# Mutational analysis of a minibinder against a TerB family protein

The target is a TerB family tellurite resistance protein from Candidatus Hydrogenedentes, possibly a single domain of it.

Target sequence: MLERLNRHEQRCLMELLVYLTRADHTVMEAKREMLREYSELLEVELDSLDKTLTPEEVVPQFQSPASRVIVLQELFRLARLDGNFTIIEQSVLLDIASMMGFPMELVQKIETWVVDGLEWTLRGEDLLDEAAHTILRKA

Starting minibinder sequence: SAPEHAFYILRHAVDQGKPLEGVEVVRASLRRLGAPIDPEVMRRIGAVFSERLDPDARRKFLAALERFPQ

The two are predicted to dock like this:
Amino acid sequence: MLERLNRHEQRCLMELLVYLTRADHTVMEAKREMLREYSELLEVELDSLDKTLTPEEVVPQFQSPASRVIVLQELFRLARLDGNFTIIEQSVLLDIASMMGFPMELVQKIETWVVDGLEWTLRGEDLLDEAAHTILRKA
Amino acid sequence: SAPEHAFYILRHAVDQGKPLEGVEVVRASLRRLGAPIDPEVMRRIGAVFSERLDPDARRKFLAALERFPQ
């Protein structure tokens, strides 16, 4: 889905992802590691970002509904990644969604979709672990 | 938008056992958005979640909500 964002939008996504991680000083290392993975995937250097930008300045750069959905999906994925979804992170996500013009019902559908996807991935990893202990070789 | 923000933030905060932090986060969020909330609406939202709190936490939570819109 990230490939549906143009180069400028990918950079703006990185700005919002970094903003989210900095809004809550208790953010865990797993989220910082994921942020570095985004930086490598999108080829956007973290040091090149303008850390003074606010969501109010960045959100207008996403002019299509599809780009706004994708951005919100990625922000929720980062926030939910390690099971440590904080009250501050939620408030920031709701602020960004409001600036993007999302009704709360659609925000909840997007968040539910992200949570379901993370759970689906975990179930898939459980199968890999089961197979490792069941077929071909013992632990 | 303001009542919905308050509702979802407070629900999350109460679920995490942090109701007072939730009130302060709502206050900051609504201030950033320039989105005032009717004090009576805020109290009604808080009442939905206050039943889940022990008596001391409930009292502090409701008191914080009453000062919120002032």

All structures and binding outcomes described here come from prediction, and none has been measured.

## Helix 1 at the target's Phe85 and Ile87

The first mutant, H12M, is predicted to be neutral. In helix 1 of the binder, His12 hydrogen-bonds to the target's Phe85 backbone and to Gln90, while resting against Phe85, Thr86 and Gln90. Methionine gives up the hydrogen bonds but keeps the other contacts and reaches Ile87, so added nonpolar contact may offset the polar loss. The starting design remains the parent sequence, against which each mutant is compared until one ranks better.

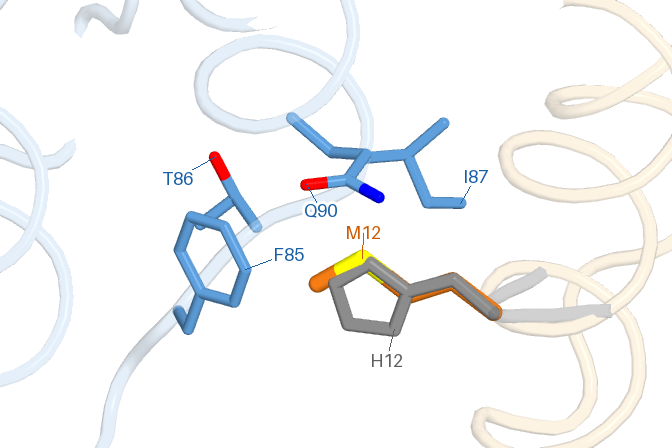
H12M is shown beside the target's Phe85, Thr86, Ile87 and Gln90, with the old side chain in gray, the new one in orange and target residues in blue. Throughout, dashed lines are the polar contacts of just the one model drawn; a bond that most other predictions lack is treated as absent in the text.

With Q16I, computed binding goes up. The binder's Gln16, further along helix 1, hydrogen-bonds to the target's Phe85 backbone, whereas isoleucine lies against Ile87. His12 also gains contact with Ile87, while the binder's Lys18 largely withdraws from it. The hydrogen bonds from the binder's Tyr8 to Gln108 and from His12 to Gln90 disappear. Covering the hydrophobic Ile87 with a similar side chain seems to outweigh these losses, and this mutant becomes the parent sequence.

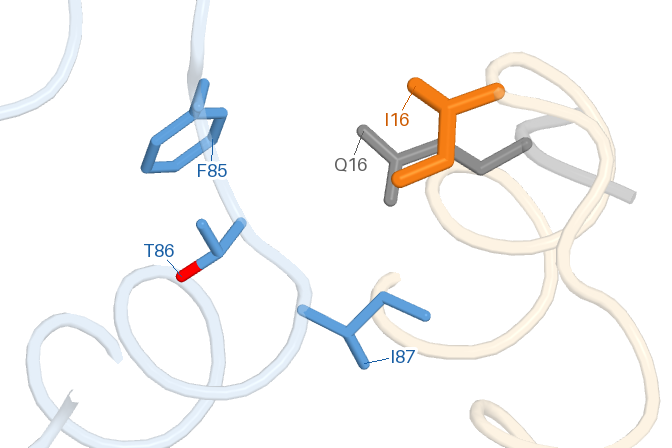
Q16I is shown with the target's Phe85, Thr86 and Ile87.

The combination of R11K, K18I and E21I ranks far worse and is discarded. In the parent sequence, Arg11 of helix 1 only grazes the target's Gln108, Lys18 in the following loop grazes Ile87, and Glu21 of helix 2 sits against Ile87. The mutant cannot be placed reliably on the target, so its contacts are unknown and no single mutation can be blamed. More hydrophobic residues near Ile87 evidently do not guarantee a predicted gain.

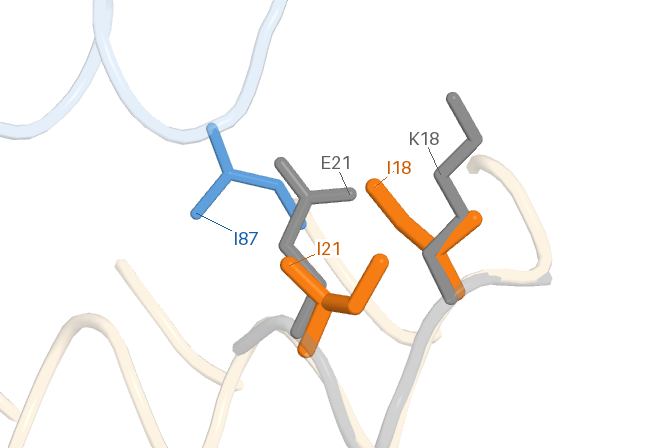
E21I and K18I are laid onto the parent's pose next to the target's Ile87.

## The middle of helix 1

F7Y is predicted to be beneficial and is carried forward. The mutation adds a hydroxyl group to an aromatic ring in helix 1, but neither phenylalanine nor tyrosine touches the target consistently. The contacts do not explain the gain, although an effect on the binder's own fold is possible.

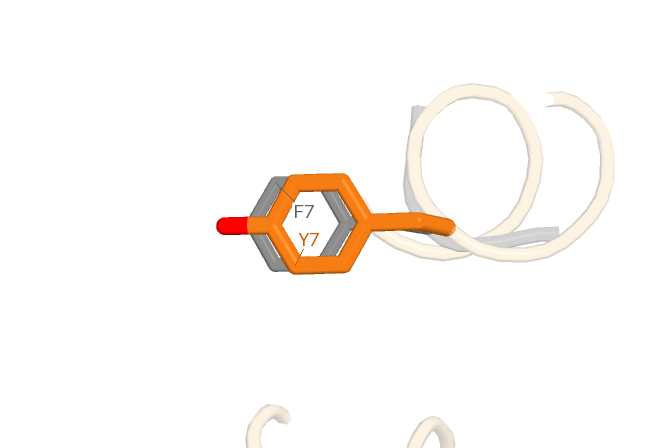
F7Y is shown with no target residue near enough to be drawn.

At the next position, Y8N makes computed binding fall sharply, and it is not retained. The binder's Tyr8 lies across the target's Met104 and Gln108, while the asparagine mutant has no dependable modelled complex. A short polar amide probably cannot replace the nonpolar surface that the ring offers to methionine.

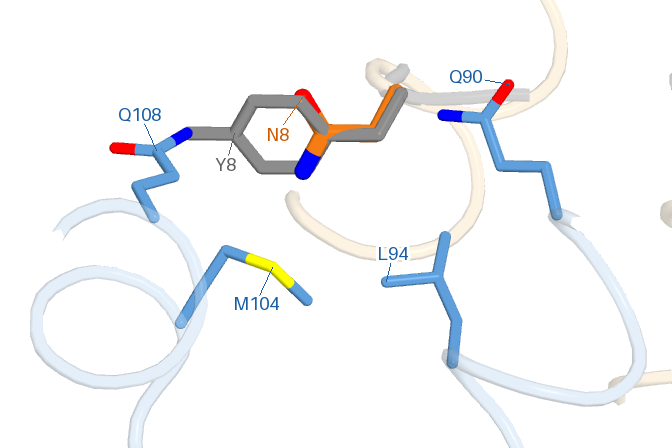
Y8N is shown with the target's Gln90, Leu94, Met104 and Gln108.

A mutant carrying I9V, A13S and K18M is predicted to be strongly deleterious and is dropped. In the parent sequence, Ile9 meets the target's Ser91 and Leu94, Ala13 fits against Ile87, and Lys18 is marginal to the interface. No trustworthy arrangement emerges for the mutant. Valine shortens one nonpolar side chain and serine makes another polar, either of which could loosen the fit of helix 1, but the mutations are not tested separately.

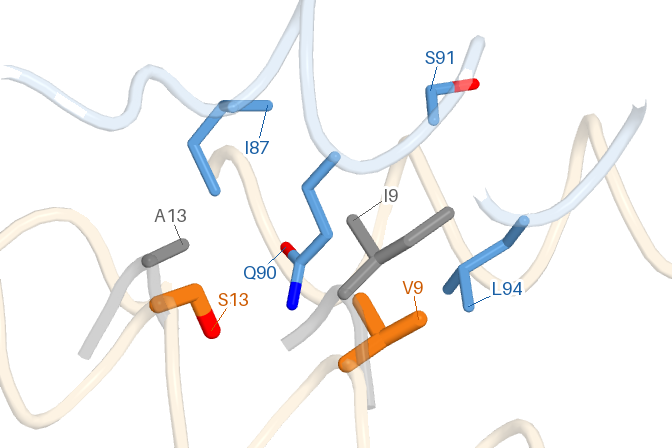
I9V and A13S are shown with the target's Ile87, Gln90, Ser91 and Leu94.

Together, H5Q, Y8L and A28E rank better and give the new parent sequence. The binder's Gln5 stays against the target's Leu94, though without the hydrogen bond that His5 makes to its backbone. Leu8 keeps the contacts of tyrosine with Met104 and Gln108 and adds Leu94. Position 28, in helix 2, stays clear of the target as either residue.

Elsewhere, the binder's Ile9 loses contact with Leu94, and the hydrogen bonds from its Ser29 to Asp95 and its Arg32 to Ser91 are lost. A leucine bridging the target's Leu94 and Met104 is a plausible source of the gain, but the credit belongs to the combination.

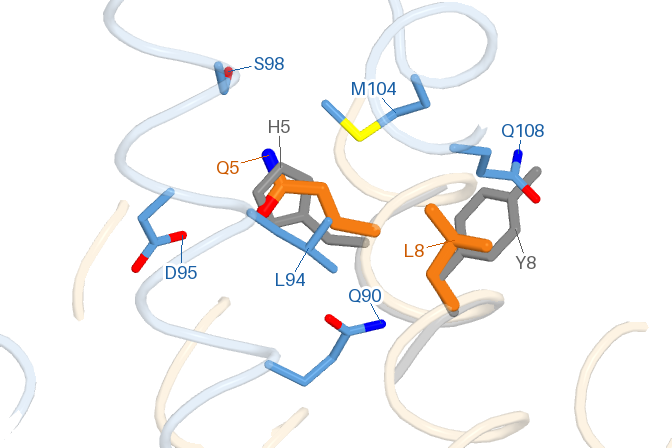
Y8L and H5Q are shown with the target's Gln90, Leu94, Asp95, Ser98, Met104 and Gln108.

## Helix 2 along the target's Ile87, Ser91 and Asp95

Computed binding drops steeply with E21H, so glutamate is kept. Like Glu21, the binder's new histidine lies against the target's Ile87. It also reaches Ile88, and the binder's Ile9 regains Leu94. These added contacts do not account for the decline. The negative charge of glutamate, or its support of the start of helix 2, may matter in ways that contacts do not reveal.

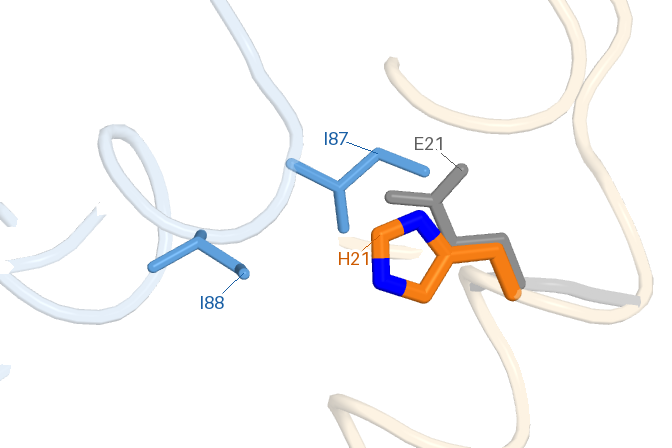
E21H is shown with the target's Ile87 and Ile88.

The pair S29K and M42K is predicted to be beneficial, and both enter the parent sequence. The binder's Ser29 only brushes the target's Ser91 and Asp95. The longer lysine lies along Ser91, hydrogen-bonds to its side chain and backbone, and forms a salt bridge with Asp95. The binder's Ile9 also recovers its contact with Leu94.

Position 42, in helix 3, has no lasting contact with the target before or after. Lys29 is therefore the likelier contributor, since its reach and charge suit this polar, acidic patch, although it is not tested alone.

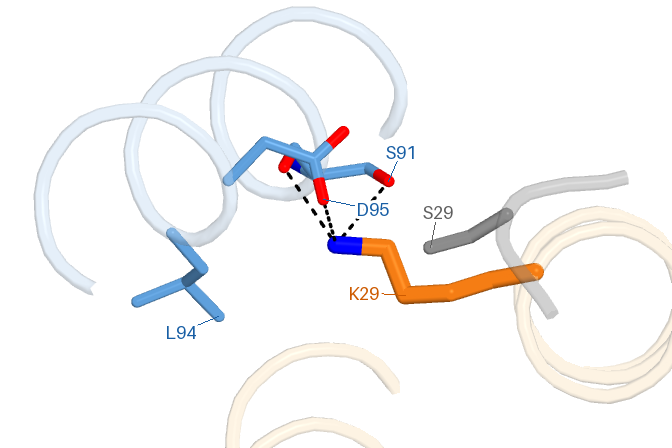
S29K is shown with the target's Ser91, Leu94 and Asp95.

## The binder's contacts around Met104

The mutant combining E4D, L8D and H12N ranks far worse and is set aside. The binder's Asp4 touches the target's Met104, as Glu4 does. Asp8 still meets Met104 and hydrogen-bonds to Gln90, including through its own backbone, but it loses Leu94 and Gln108 and brings a negative charge close to the target's Glu111. Asn12 hydrogen-bonds to Gln90 but lets go of Phe85, while the binder's Ile9 gains contact with Gln90. The new interactions apparently cannot make up for lost nonpolar contact and charge repulsion, though each mutation's share is unknown.

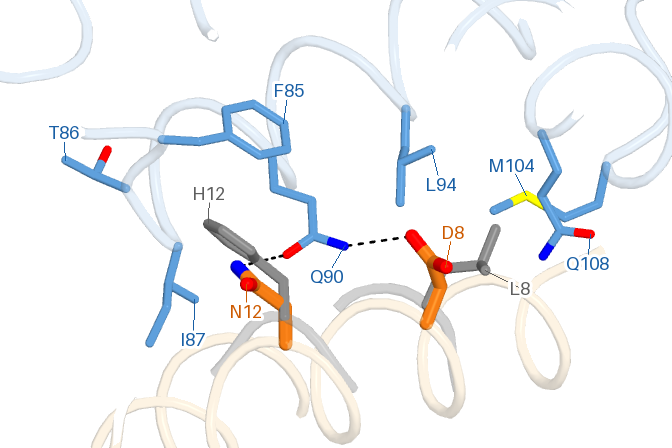
L8D and H12N are shown with the target's Phe85, Thr86, Ile87, Gln90, Leu94, Met104 and Gln108.

On its own, E4W lowers computed binding and is not adopted. Near the start of the binder's helix 1, tryptophan preserves the contact of glutamate with the target's Met104 and extends to Glu105. The wider contact does not explain the result. A large ring may be poorly accommodated here, or glutamate may help stabilize the beginning of the helix.

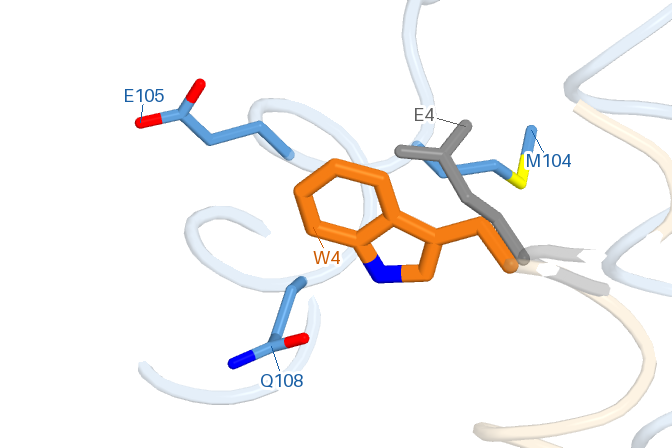
E4W is shown with the target's Met104, Glu105 and Gln108.

When E4Y is paired with R32E, the predicted effect is strongly deleterious, and the parent sequence stands. The binder's Tyr4 maintains contact with the target's Met104. In helix 2, however, Arg32 forms a salt bridge with Asp95, and the glutamate replacing it no longer engages the target. Reversing the charge opposite an aspartate is the most evident liability, although the tyrosine may contribute too.

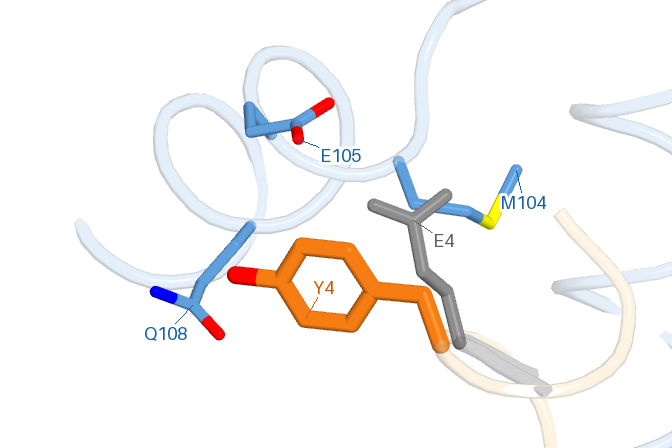
E4Y is shown with the target's Met104, Glu105 and Gln108.

L8P, E21Q and V25R together send computed binding far down, and none is kept. The parent's Leu8 spans the target's Leu94, Met104 and Gln108, while its Glu21 and Val25 both meet Ile87. The mutant's position on the target is too uncertain to interpret. Proline could break helix 1, arginine puts a long charged side chain opposite a hydrophobic one, and glutamine removes a charge, so several causes are possible.

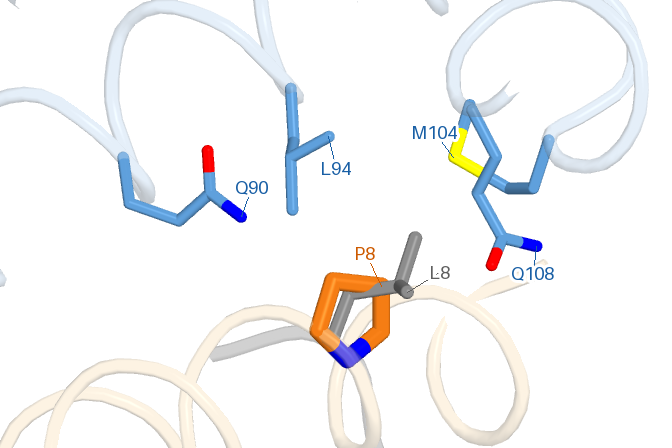
L8P is laid onto the parent's pose among the target's Gln90, Leu94, Met104 and Gln108.

## The two helices around the target's Ile87 and Leu94

G22M ranks far worse, leaving the parent sequence unchanged. The binder's Gly22, early in helix 2, makes only glancing contact with the target's Ile87, and with methionine there the prediction finds no reliable complex. The absence of a side chain may be what lets this helix approach the target.

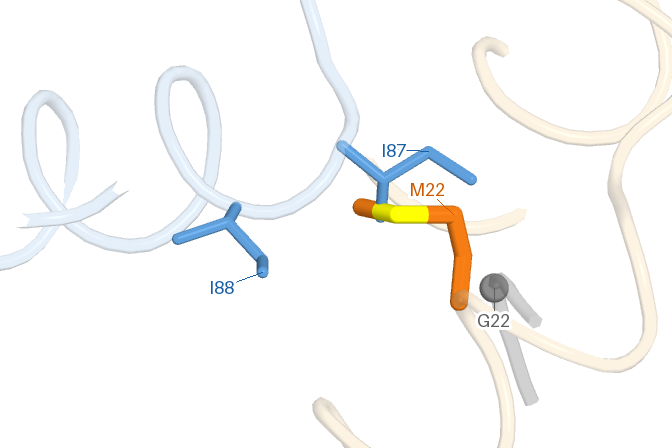
G22M is laid onto the parent's pose near the target's Ile87 and Ile88.

A large fall in computed binding follows H12Q, I16W and K29R, which are not carried forward. They replace the binder's His12 at the target's Phe85 and Gln90, its Ile16 at Ile87, and its Lys29 at Ser91 and Asp95. The mutant has no well-defined placement. Tryptophan may crowd Ile87, and arginine, although still positive, may not reproduce the hydrogen bonds of lysine, but these effects cannot be told apart.

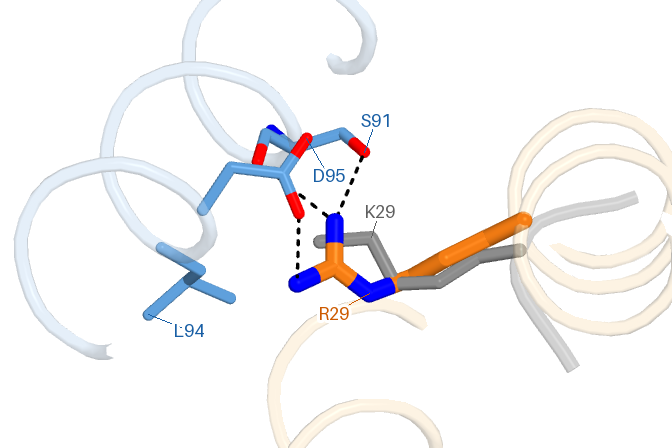
K29R is shown with the target's Ser91, Leu94 and Asp95.

The single mutation A13I is predicted to be highly deleterious and is rejected. The methyl group of the binder's Ala13 sits directly against the target's Ile87, and the isoleucine mutant yields no convincing complex. Since both residues are nonpolar, the likely difficulty is the added, branched bulk.

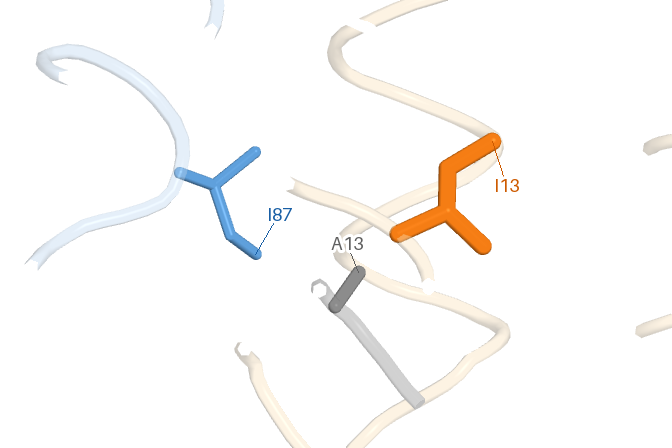
A13I is laid onto the parent's pose beside the target's Ile87.

With G22Y, the design ranks far worse, and glycine stays. The slight contact of the binder's Gly22 with the target's Ile87 gives way to a model in which the binder's location is uncertain. As with methionine, there is probably too little room for a large side chain.

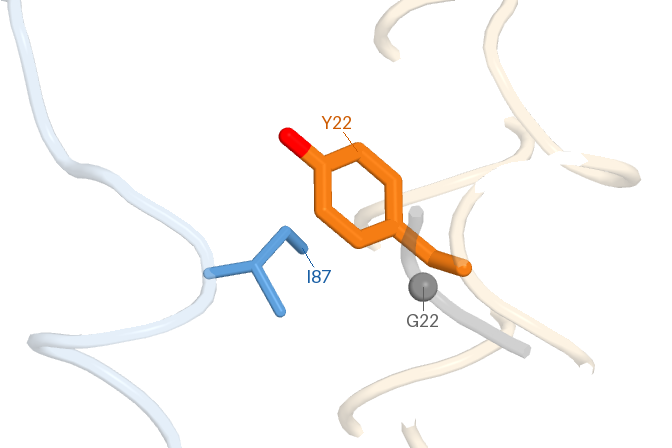
G22Y is shown with the target's Ile87.

Computed binding goes down greatly for A13M, which is also left out. The close fit of the binder's Ala13 against the target's Ile87 is replaced by no dependable arrangement. Methionine is unbranched and flexible yet fares like isoleucine, which suggests that size, more than branching, limits this position.

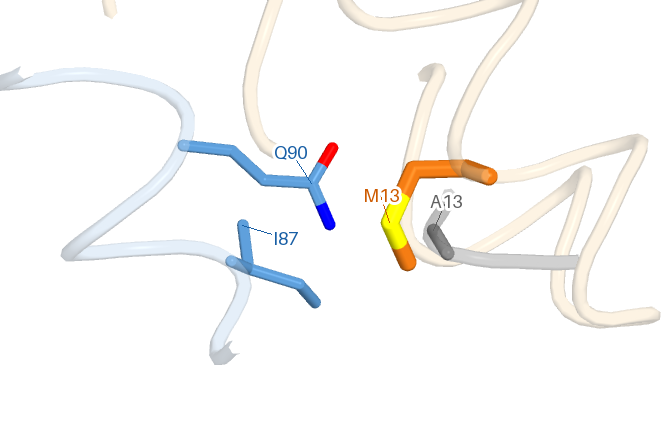
A13M is shown with the target's Ile87 and Gln90.

The mutant with Q5F and E21D ranks far worse and is not taken up. The binder's Phe5 retains the contact of glutamine with the target's Leu94 and adds Ser91, while the shorter Asp21 scarcely reaches Ile87. Its Leu8 gains a backbone hydrogen bond to Gln90, which Ile9 now also touches, but Lys29 loses both its hydrogen bonds and its close contact with Ser91. The ring may displace the lysine, or aspartate may loosen helix 2, and this mutant cannot distinguish the two.

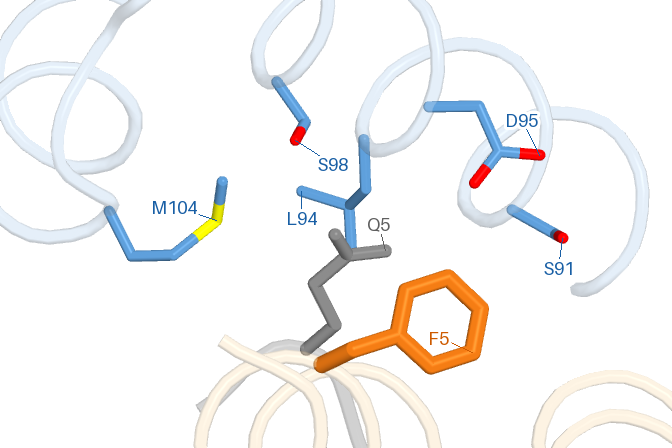
Q5F is shown with the target's Ser91, Leu94, Asp95, Ser98 and Met104.

## What the target asks of a binder

The best design carries H5Q, F7Y, Y8L, Q16I, A28E, S29K and M42K. It ranks far better than the starting design, and its interface is predicted with confidence.

Final sequence: SAPEQAYLILRHAVDIGKPLEGVEVVREKLRRLGAPIDPEVKRRIGAVFSERLDPDARRKFLAALERFPQ

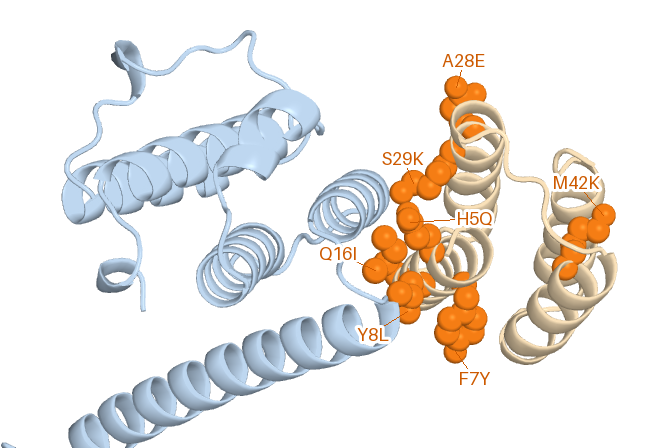
The whole final complex is shown with the target in pale blue, the binder in pale orange and the side chains that differ from the start as orange spheres.

The predictions favor a closely fitted cover for the target's Ile87, formed by the binder's Ala13, Ile16, Glu21 and Val25. Isoleucine is preferred to glutamine at position 16, whereas Ala13 and the nearby Gly22 appear to need to stay small. Every mutant that replaces Glu21 ranks far worse, although only histidine is tested alone. Beside this cluster, His12 holds the target's Phe85 and Gln90, and methionine is a predicted neutral substitute.

The target's Leu94 and Met104 favor nonpolar partners, supplied by the binder's Leu8 and Ile9 and flanked by Glu4 and Gln5. Its Ser91 and Asp95 favor long, positively charged side chains, with Lys29 engaging both and Arg32 pairing with the aspartate. Away from the interface, tyrosine is favored at position 7 for reasons the contacts leave open.

The predictions argue against bulk at binder positions 13 and 22, tryptophan at position 4 and asparagine at position 8. Less directly, combined mutants warn against proline at position 8 and against acidic residues facing the target's Asp95 or Glu111. Overall, they favor side chains matched in size and charge to their site over those that simply touch more of the target.